# Shaping a minibinder against Rpo7

The target is DNA-directed RNA polymerase subunit Rpo7 from Aeropyrum.

Target sequence: MYYEYVVEEWIGMEPASIYSSEDLDKAALEHLRRLEGRIDEEMGVIVAVLDAKIVGDGVIPPVGGDPSIYYPVRYRVLAFKPVQLEVVRGVVTRADDFGLVVNLGPLDGKVHRSQIMDEGVELLPDRSGFVGLASKREIRVGDVVRARVVHVSKPSRTAQIIGIGLTMRQPYLGKEEWLAAEAKRG

Starting binder: QREFSDRSKRIIRSIADDMAEQLDDPIDSLLAEETASDPKGPRRSRREKIQQIKELVREMRAKGLLA

All structures and binding outcomes here are computed predictions, not measurements.

## The helices and the strand

Problem: Binder A20 rests against target Y2, while R47 has no steady partner. What follows from A to Q at position 20 and R to Q at position 47?

Solution: Predicted affinity increases greatly, and this variant becomes the incumbent. Q20 reaches target M1 and hydrogen-bonds to the Y2 backbone, which alanine's side chain cannot do. Binder E34 also gains a hydrogen bond to target N103. Q47 stays unengaged, so Q20 is the likelier contributor, though neither is tested alone.

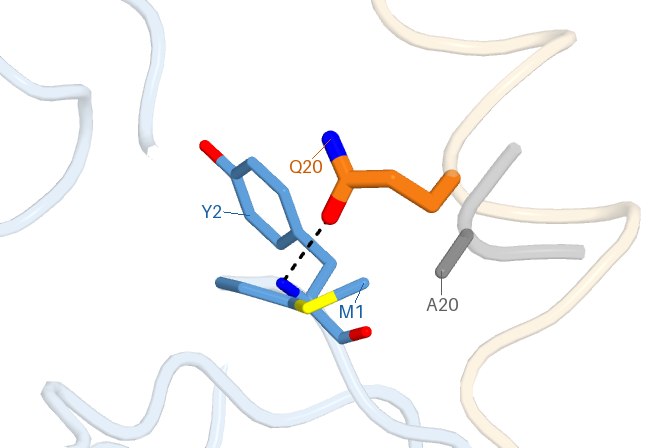
A to Q at position 20 beside target M1 and Y2, with the old side chain gray, the new one orange and target residues blue. Throughout, dashed lines are the polar contacts of just the one model drawn; the text counts only contacts that most of the models share.

Problem: Binder F4 touches target W10 and Y70, D28 pairs with R89, and R46 bonds to the Q160 backbone. How do F to I at position 4, D to N at 28 and R to I at 46 fare?

Solution: The variant is expected to be a weaker binder. I4 only grazes Y70, neutral N28 gives up the salt bridge, and I46 trades its hydrogen bond for contact with target L107. Any of these could matter.

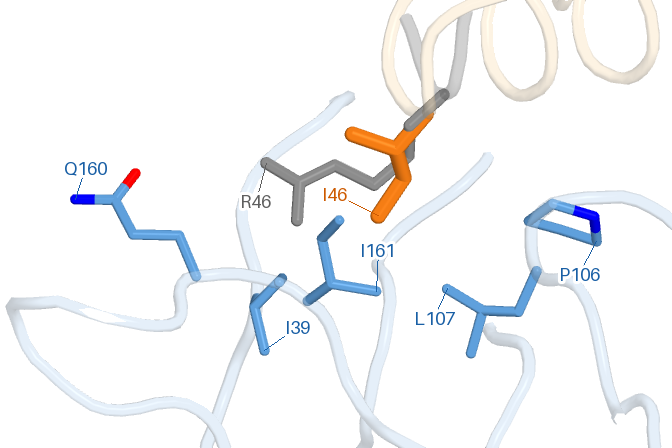
R to I at position 46, near target L107 and Q160.

Problem: Binder I12 pairs with target V6, K49 forms a salt bridge with D108, and R61 with D51. What about I to Y at position 12, K to A at 49 and R to F at 61?

Solution: Predicted affinity decreases sharply, with no reliable bound structure. Removing these charges while enlarging a strand residue may be too disruptive.

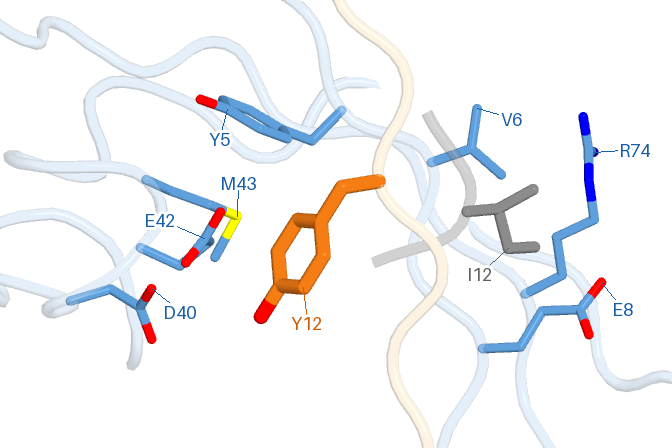
I to Y at position 12, near target V6 and E8.

Problem: Binder E3 has no lasting contact, and S14 lies against target Y5. What do E to I at position 3 and S to R at 14 bring?

Solution: Predicted affinity decreases. R14 spans target Y3 and Y5 while I3 stays free, so the contacts leave the decline unexplained.

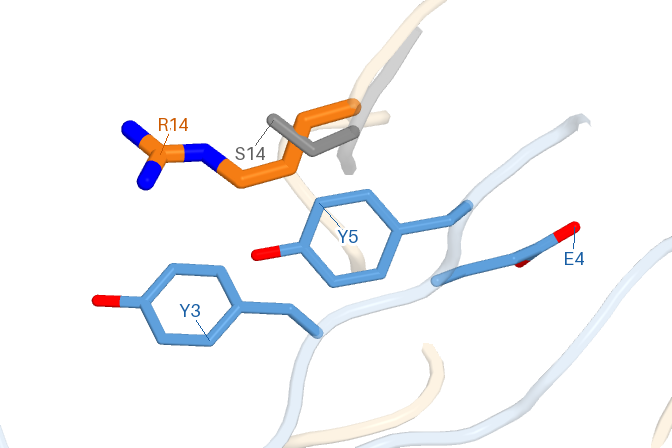
S to R at position 14, with target Y3, E4 and Y5.

Problem: Binder L23 sits against target Y2 and L78, and D24 against R89. Suppose we make L to I at position 23 and D to E at 24?

Solution: A weaker binder is expected. I23 keeps its partners, but E24 leaves R89, and binder L31, E34 and T35 lose contacts. The first helix may have shifted.

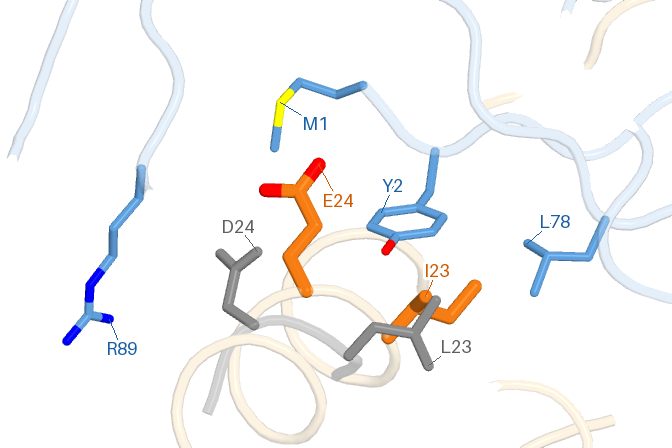
The replacements at positions 23 and 24, with target Y2, L78 and R89.

## The N-terminal loop and the helix faces

Problem: Binder R2 is free, F4 touches target W10 and Y70, and S5 brushes E9 and W10. What happens with R to E at position 2, F to I at 4 and S to V at 5?

Solution: Predicted affinity decreases. None of the new residues holds onto the target. Both variants carrying I4 decline, suggesting that an aromatic ring better suits these aromatic neighbours.

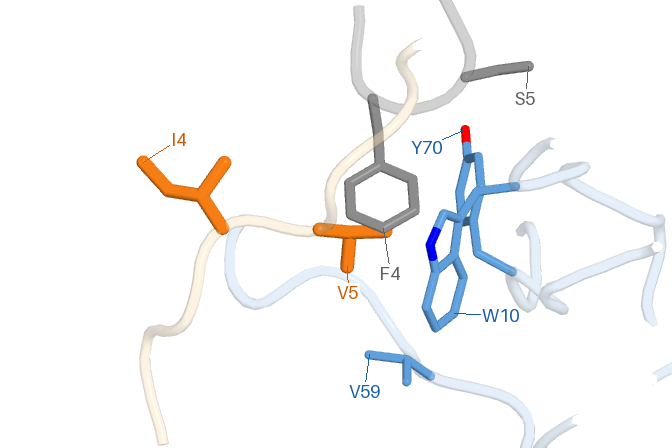
The replacements at positions 4 and 5 near target W10 and Y70, with the old binder overlaid on the new pose.

Problem: Binder R46 bonds to the target's Q160 backbone, and R61 to its L50 backbone, between D51 and R76. How do R to Y at position 46 and R to E at 61 compare?

Solution: The variant is expected to be a much weaker binder. Y46 settles against target G37, V45, P106 and L107, and E61 pairs with R76. These gains apparently cannot offset losing the arginines' backbone bonds and the D51 salt bridge.

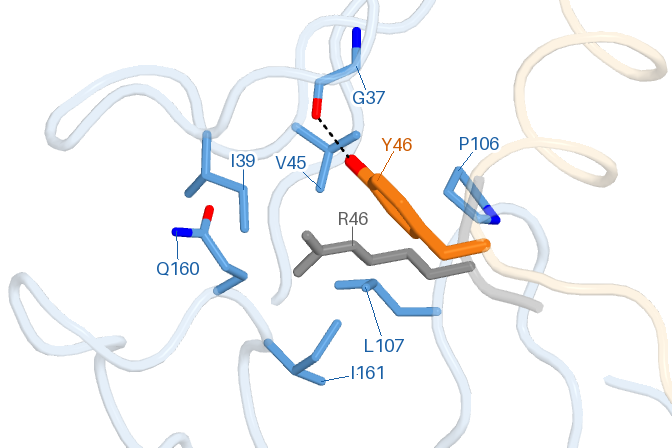
R to Y at position 46, among target G37, V45, P106 and L107.

Problem: Binder R2 is unengaged, while K9 touches target V7 and E9 and pairs with D40. What comes of R to Y at position 2 and K to R at 9?

Solution: Predicted affinity decreases steeply. R9 keeps the same partners, and Y2 of the binder meets target Y70, which binder F4 leaves. That exchange hardly explains so large a drop.

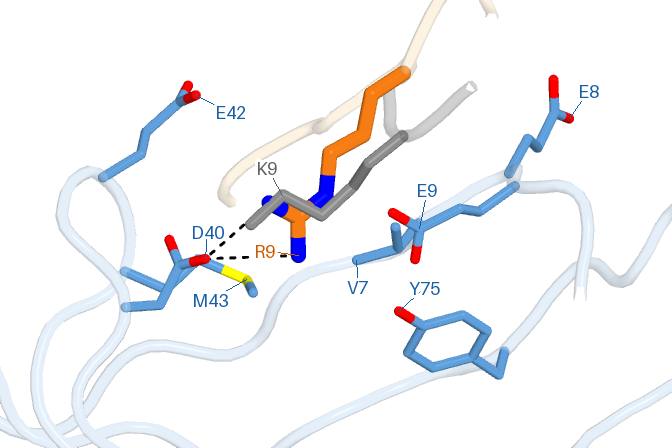
K to R at position 9, near target V7, E9 and D40.

Problem: Binder D6 has no steady partner, and E34 hydrogen-bonds to target N103. Where do D to A at position 6 and E to R at 34 lead?

Solution: A far weaker binder is expected. Neither new residue engages the target, and binder S8 releases target W10. Arginine's side chain cannot accept a hydrogen bond as glutamate's does, which may contribute.

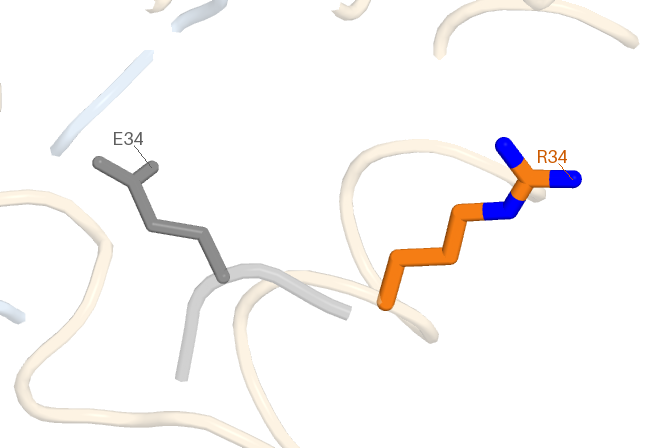
E to R at position 34, with the old binder overlaid on the new pose and no target residue close enough to draw.

Problem: Binder I50 nestles against target G37, V45 and P106, and V57 against L78. What is the effect of I to E at position 50 and V to F at 57?

Solution: Predicted affinity decreases greatly, and the binder cannot be placed with confidence. Glutamate would bury a charge on a nonpolar patch, and phenylalanine may be too bulky.

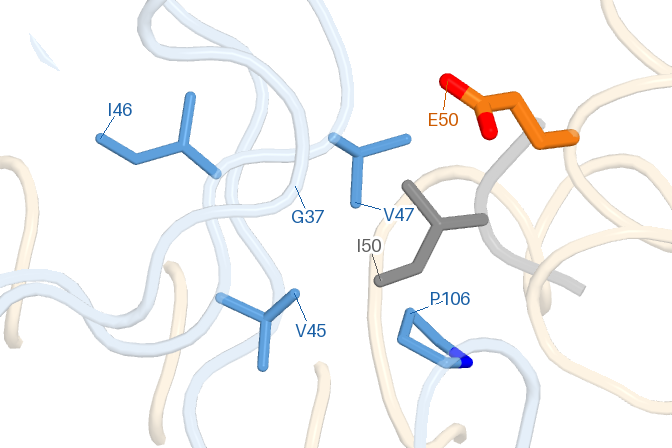
I to E at position 50 near target V45 and P106, overlaid on the earlier pose.

Problem: Binder Q1 is free, while Q20 touches target M1 and bonds to the Y2 backbone. What about Q to D at position 1 and Q to H at 20?

Solution: The variant is expected to bind much more weakly. D1 skims target P62, and H20 only brushes Y2. Histidine's rigid ring probably cannot reproduce glutamine's hydrogen bond.

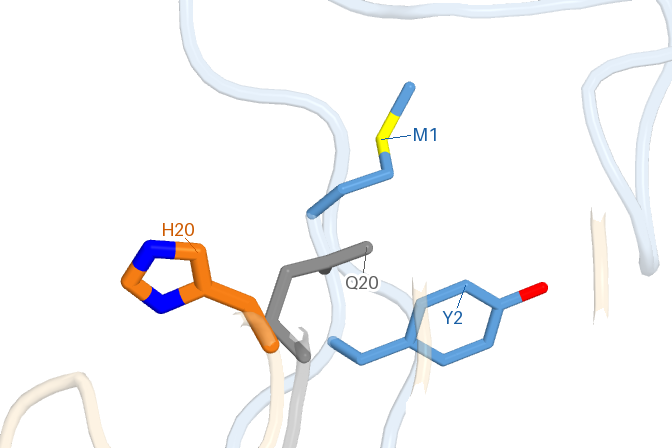
Q to H at position 20, beside target M1 and Y2.

Problem: Binder L23 contacts target Y2 and L78, and D25 pairs with R89. How do L to D at position 23 and D to Y at 25 turn out?

Solution: Predicted affinity decreases heavily, leaving no dependable model of the complex. A charge in a hydrophobic spot and a lost salt bridge are both plausible causes.

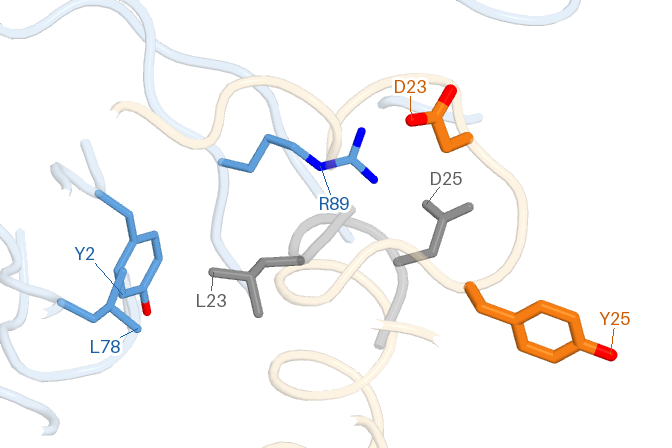
The replacements at positions 23 and 25 near target Y2, L78 and R89, overlaid on the earlier pose.

## The strand and its surroundings

Problem: Binder E3 is free, while R13 and I15 pair with the backbones of target V6 and E4. What follows from E to I at position 3, R to G at 13 and I to P at 15?

Solution: Predicted affinity increases, making this variant the new incumbent. I3 touches target P61. G13 and P15 give up their backbone bonds, but P15 lies against target Y3 and binder A16 now pairs with target Y2. The strand may settle into a better fit, although no replacement earns the credit alone.

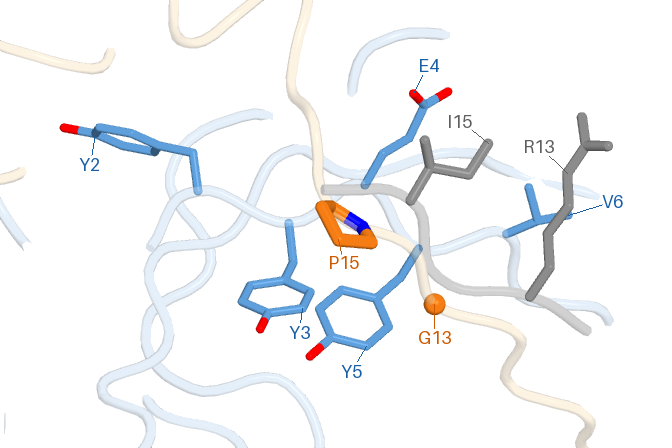
The replacements at positions 13 and 15, along target Y2 to V6.

Problem: Binder I12 pairs with the backbone of target V6, and L66 is unengaged. What do I to P at position 12 and L to I at 66 do?

Solution: A much weaker binder is expected, with no convincing docked position. Proline lacks a backbone NH and likely breaks the pairing mid-strand, whereas position 15 lies at the strand's end.

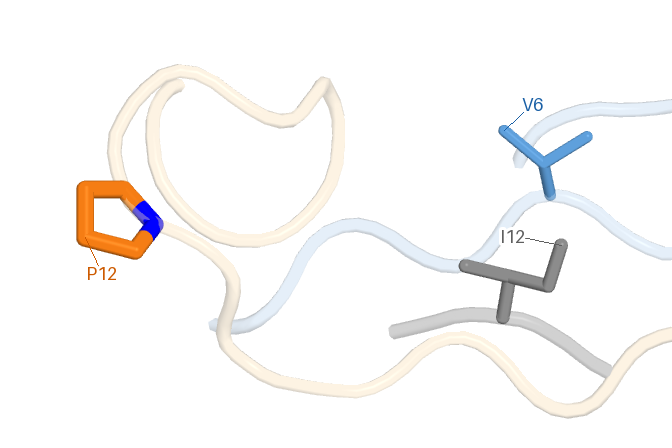
I to P at position 12 beside target V6, overlaid on the earlier pose.

Problem: Binder R10 pairs with the backbone of target E8, and D24 touches R89. How do R to K at position 10 and D to Y at 24 fare?

Solution: Predicted affinity decreases. Both new residues keep those contacts, but binder M19, L31 and E34 lose others, perhaps through a small helix movement.

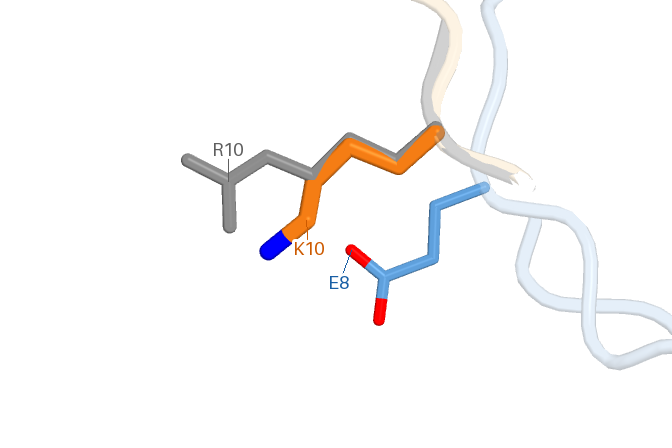
R to K at position 10, beside target E8.

Problem: Neither binder E21 nor P42 steadily touches the target. What happens with E to D at position 21 and P to A at 42?

Solution: The variant is expected to be a weaker binder. Both positions remain free, yet binder E34 and R43 lose hydrogen bonds to target N103 and T93. Proline may help hold its loop in shape.

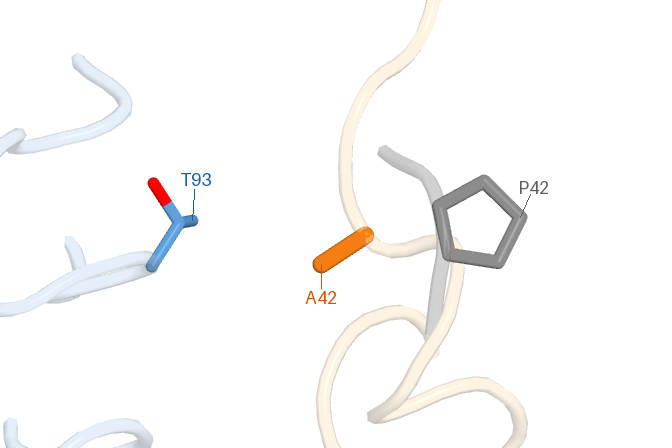
P to A at position 42 near target T93, with the old binder overlaid on the new pose.

Problem: Binder R10 pairs with target E8, I11 touches Y5, V7, E42 and M43, and R46 bonds to Q160. What about R to N at position 10, I to L at 11 and R to I at 46?

Solution: Predicted affinity decreases substantially. N10 keeps its pairing, L11 loses E42, and I46 touches only target I161. Every variant lacking R46 declines, hinting that its hydrogen bond matters, though other replacements always accompany the change.

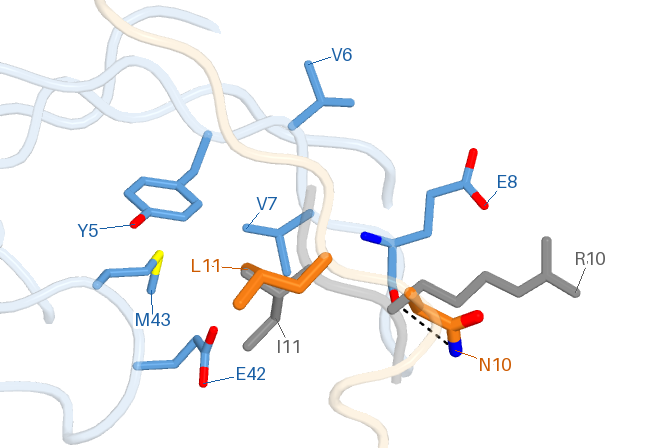
The replacements at positions 10 and 11, near target Y5, V7, E8, E42 and M43.

Problem: Binder I11 sits among target Y5, V7, E42 and M43, I53 against V47, G105 and P106, and R58 beside R33. What comes of I to F at position 11, I to L at 53 and R to N at 58?

Solution: A far weaker binder is expected, and no trustworthy complex emerges. Any relief of repulsion with R33 is seemingly outweighed by reshaping the nonpolar contacts.

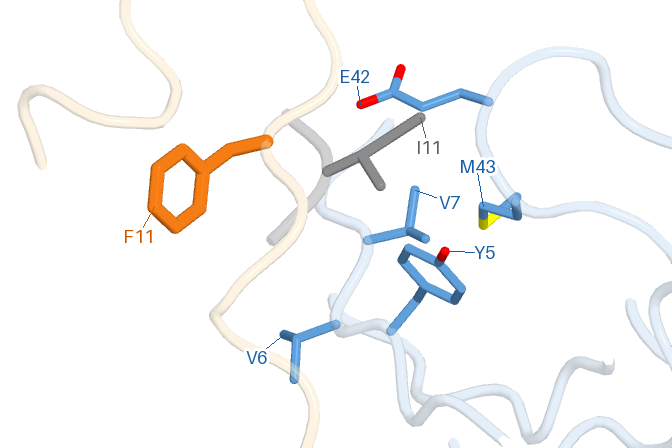
I to F at position 11 near target Y5, V7 and M43, overlaid on the earlier pose.

## What Rpo7 wants from a binder

The best design carries Q20, Q47, I3, G13 and P15, and is expected to bind far more strongly than the start.

Final binder: QRIFSDRSKRIIGSPADDMQEQLDDPIDSLLAEETASDPKGPRRSRQEKIQQIKELVREMRAKGLLA

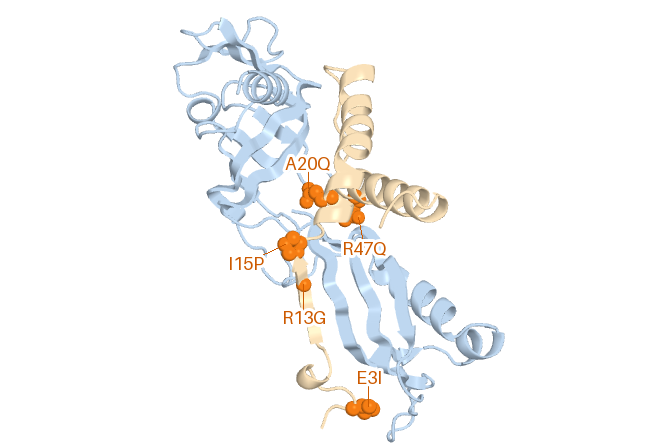
The final complex, with the target pale blue, the binder pale orange and the changed side chains as orange spheres.

The predictions favor a binder strand whose backbone, at positions 10, 12, 14 and 16, pairs with target E8, V6, E4 and Y2. They favor an aromatic F4 against target W10, isoleucine at 11, and nonpolar side chains at 19, 23, 50, 53 and 57 around the target's L78, V47 and P106.

Polar anchors complete the modelled interface: binder Q20, R46 and R61 bond to target backbone, E34 bonds to N103, acidic D25 and D28 meet R89, and K49 meets D108.

Since replacements always come in groups, these preferences are inferences. The predictions argue against mid-strand proline, charges on nonpolar patches, larger rings at snug positions, and trading hydrogen bonds or salt bridges for extra packing.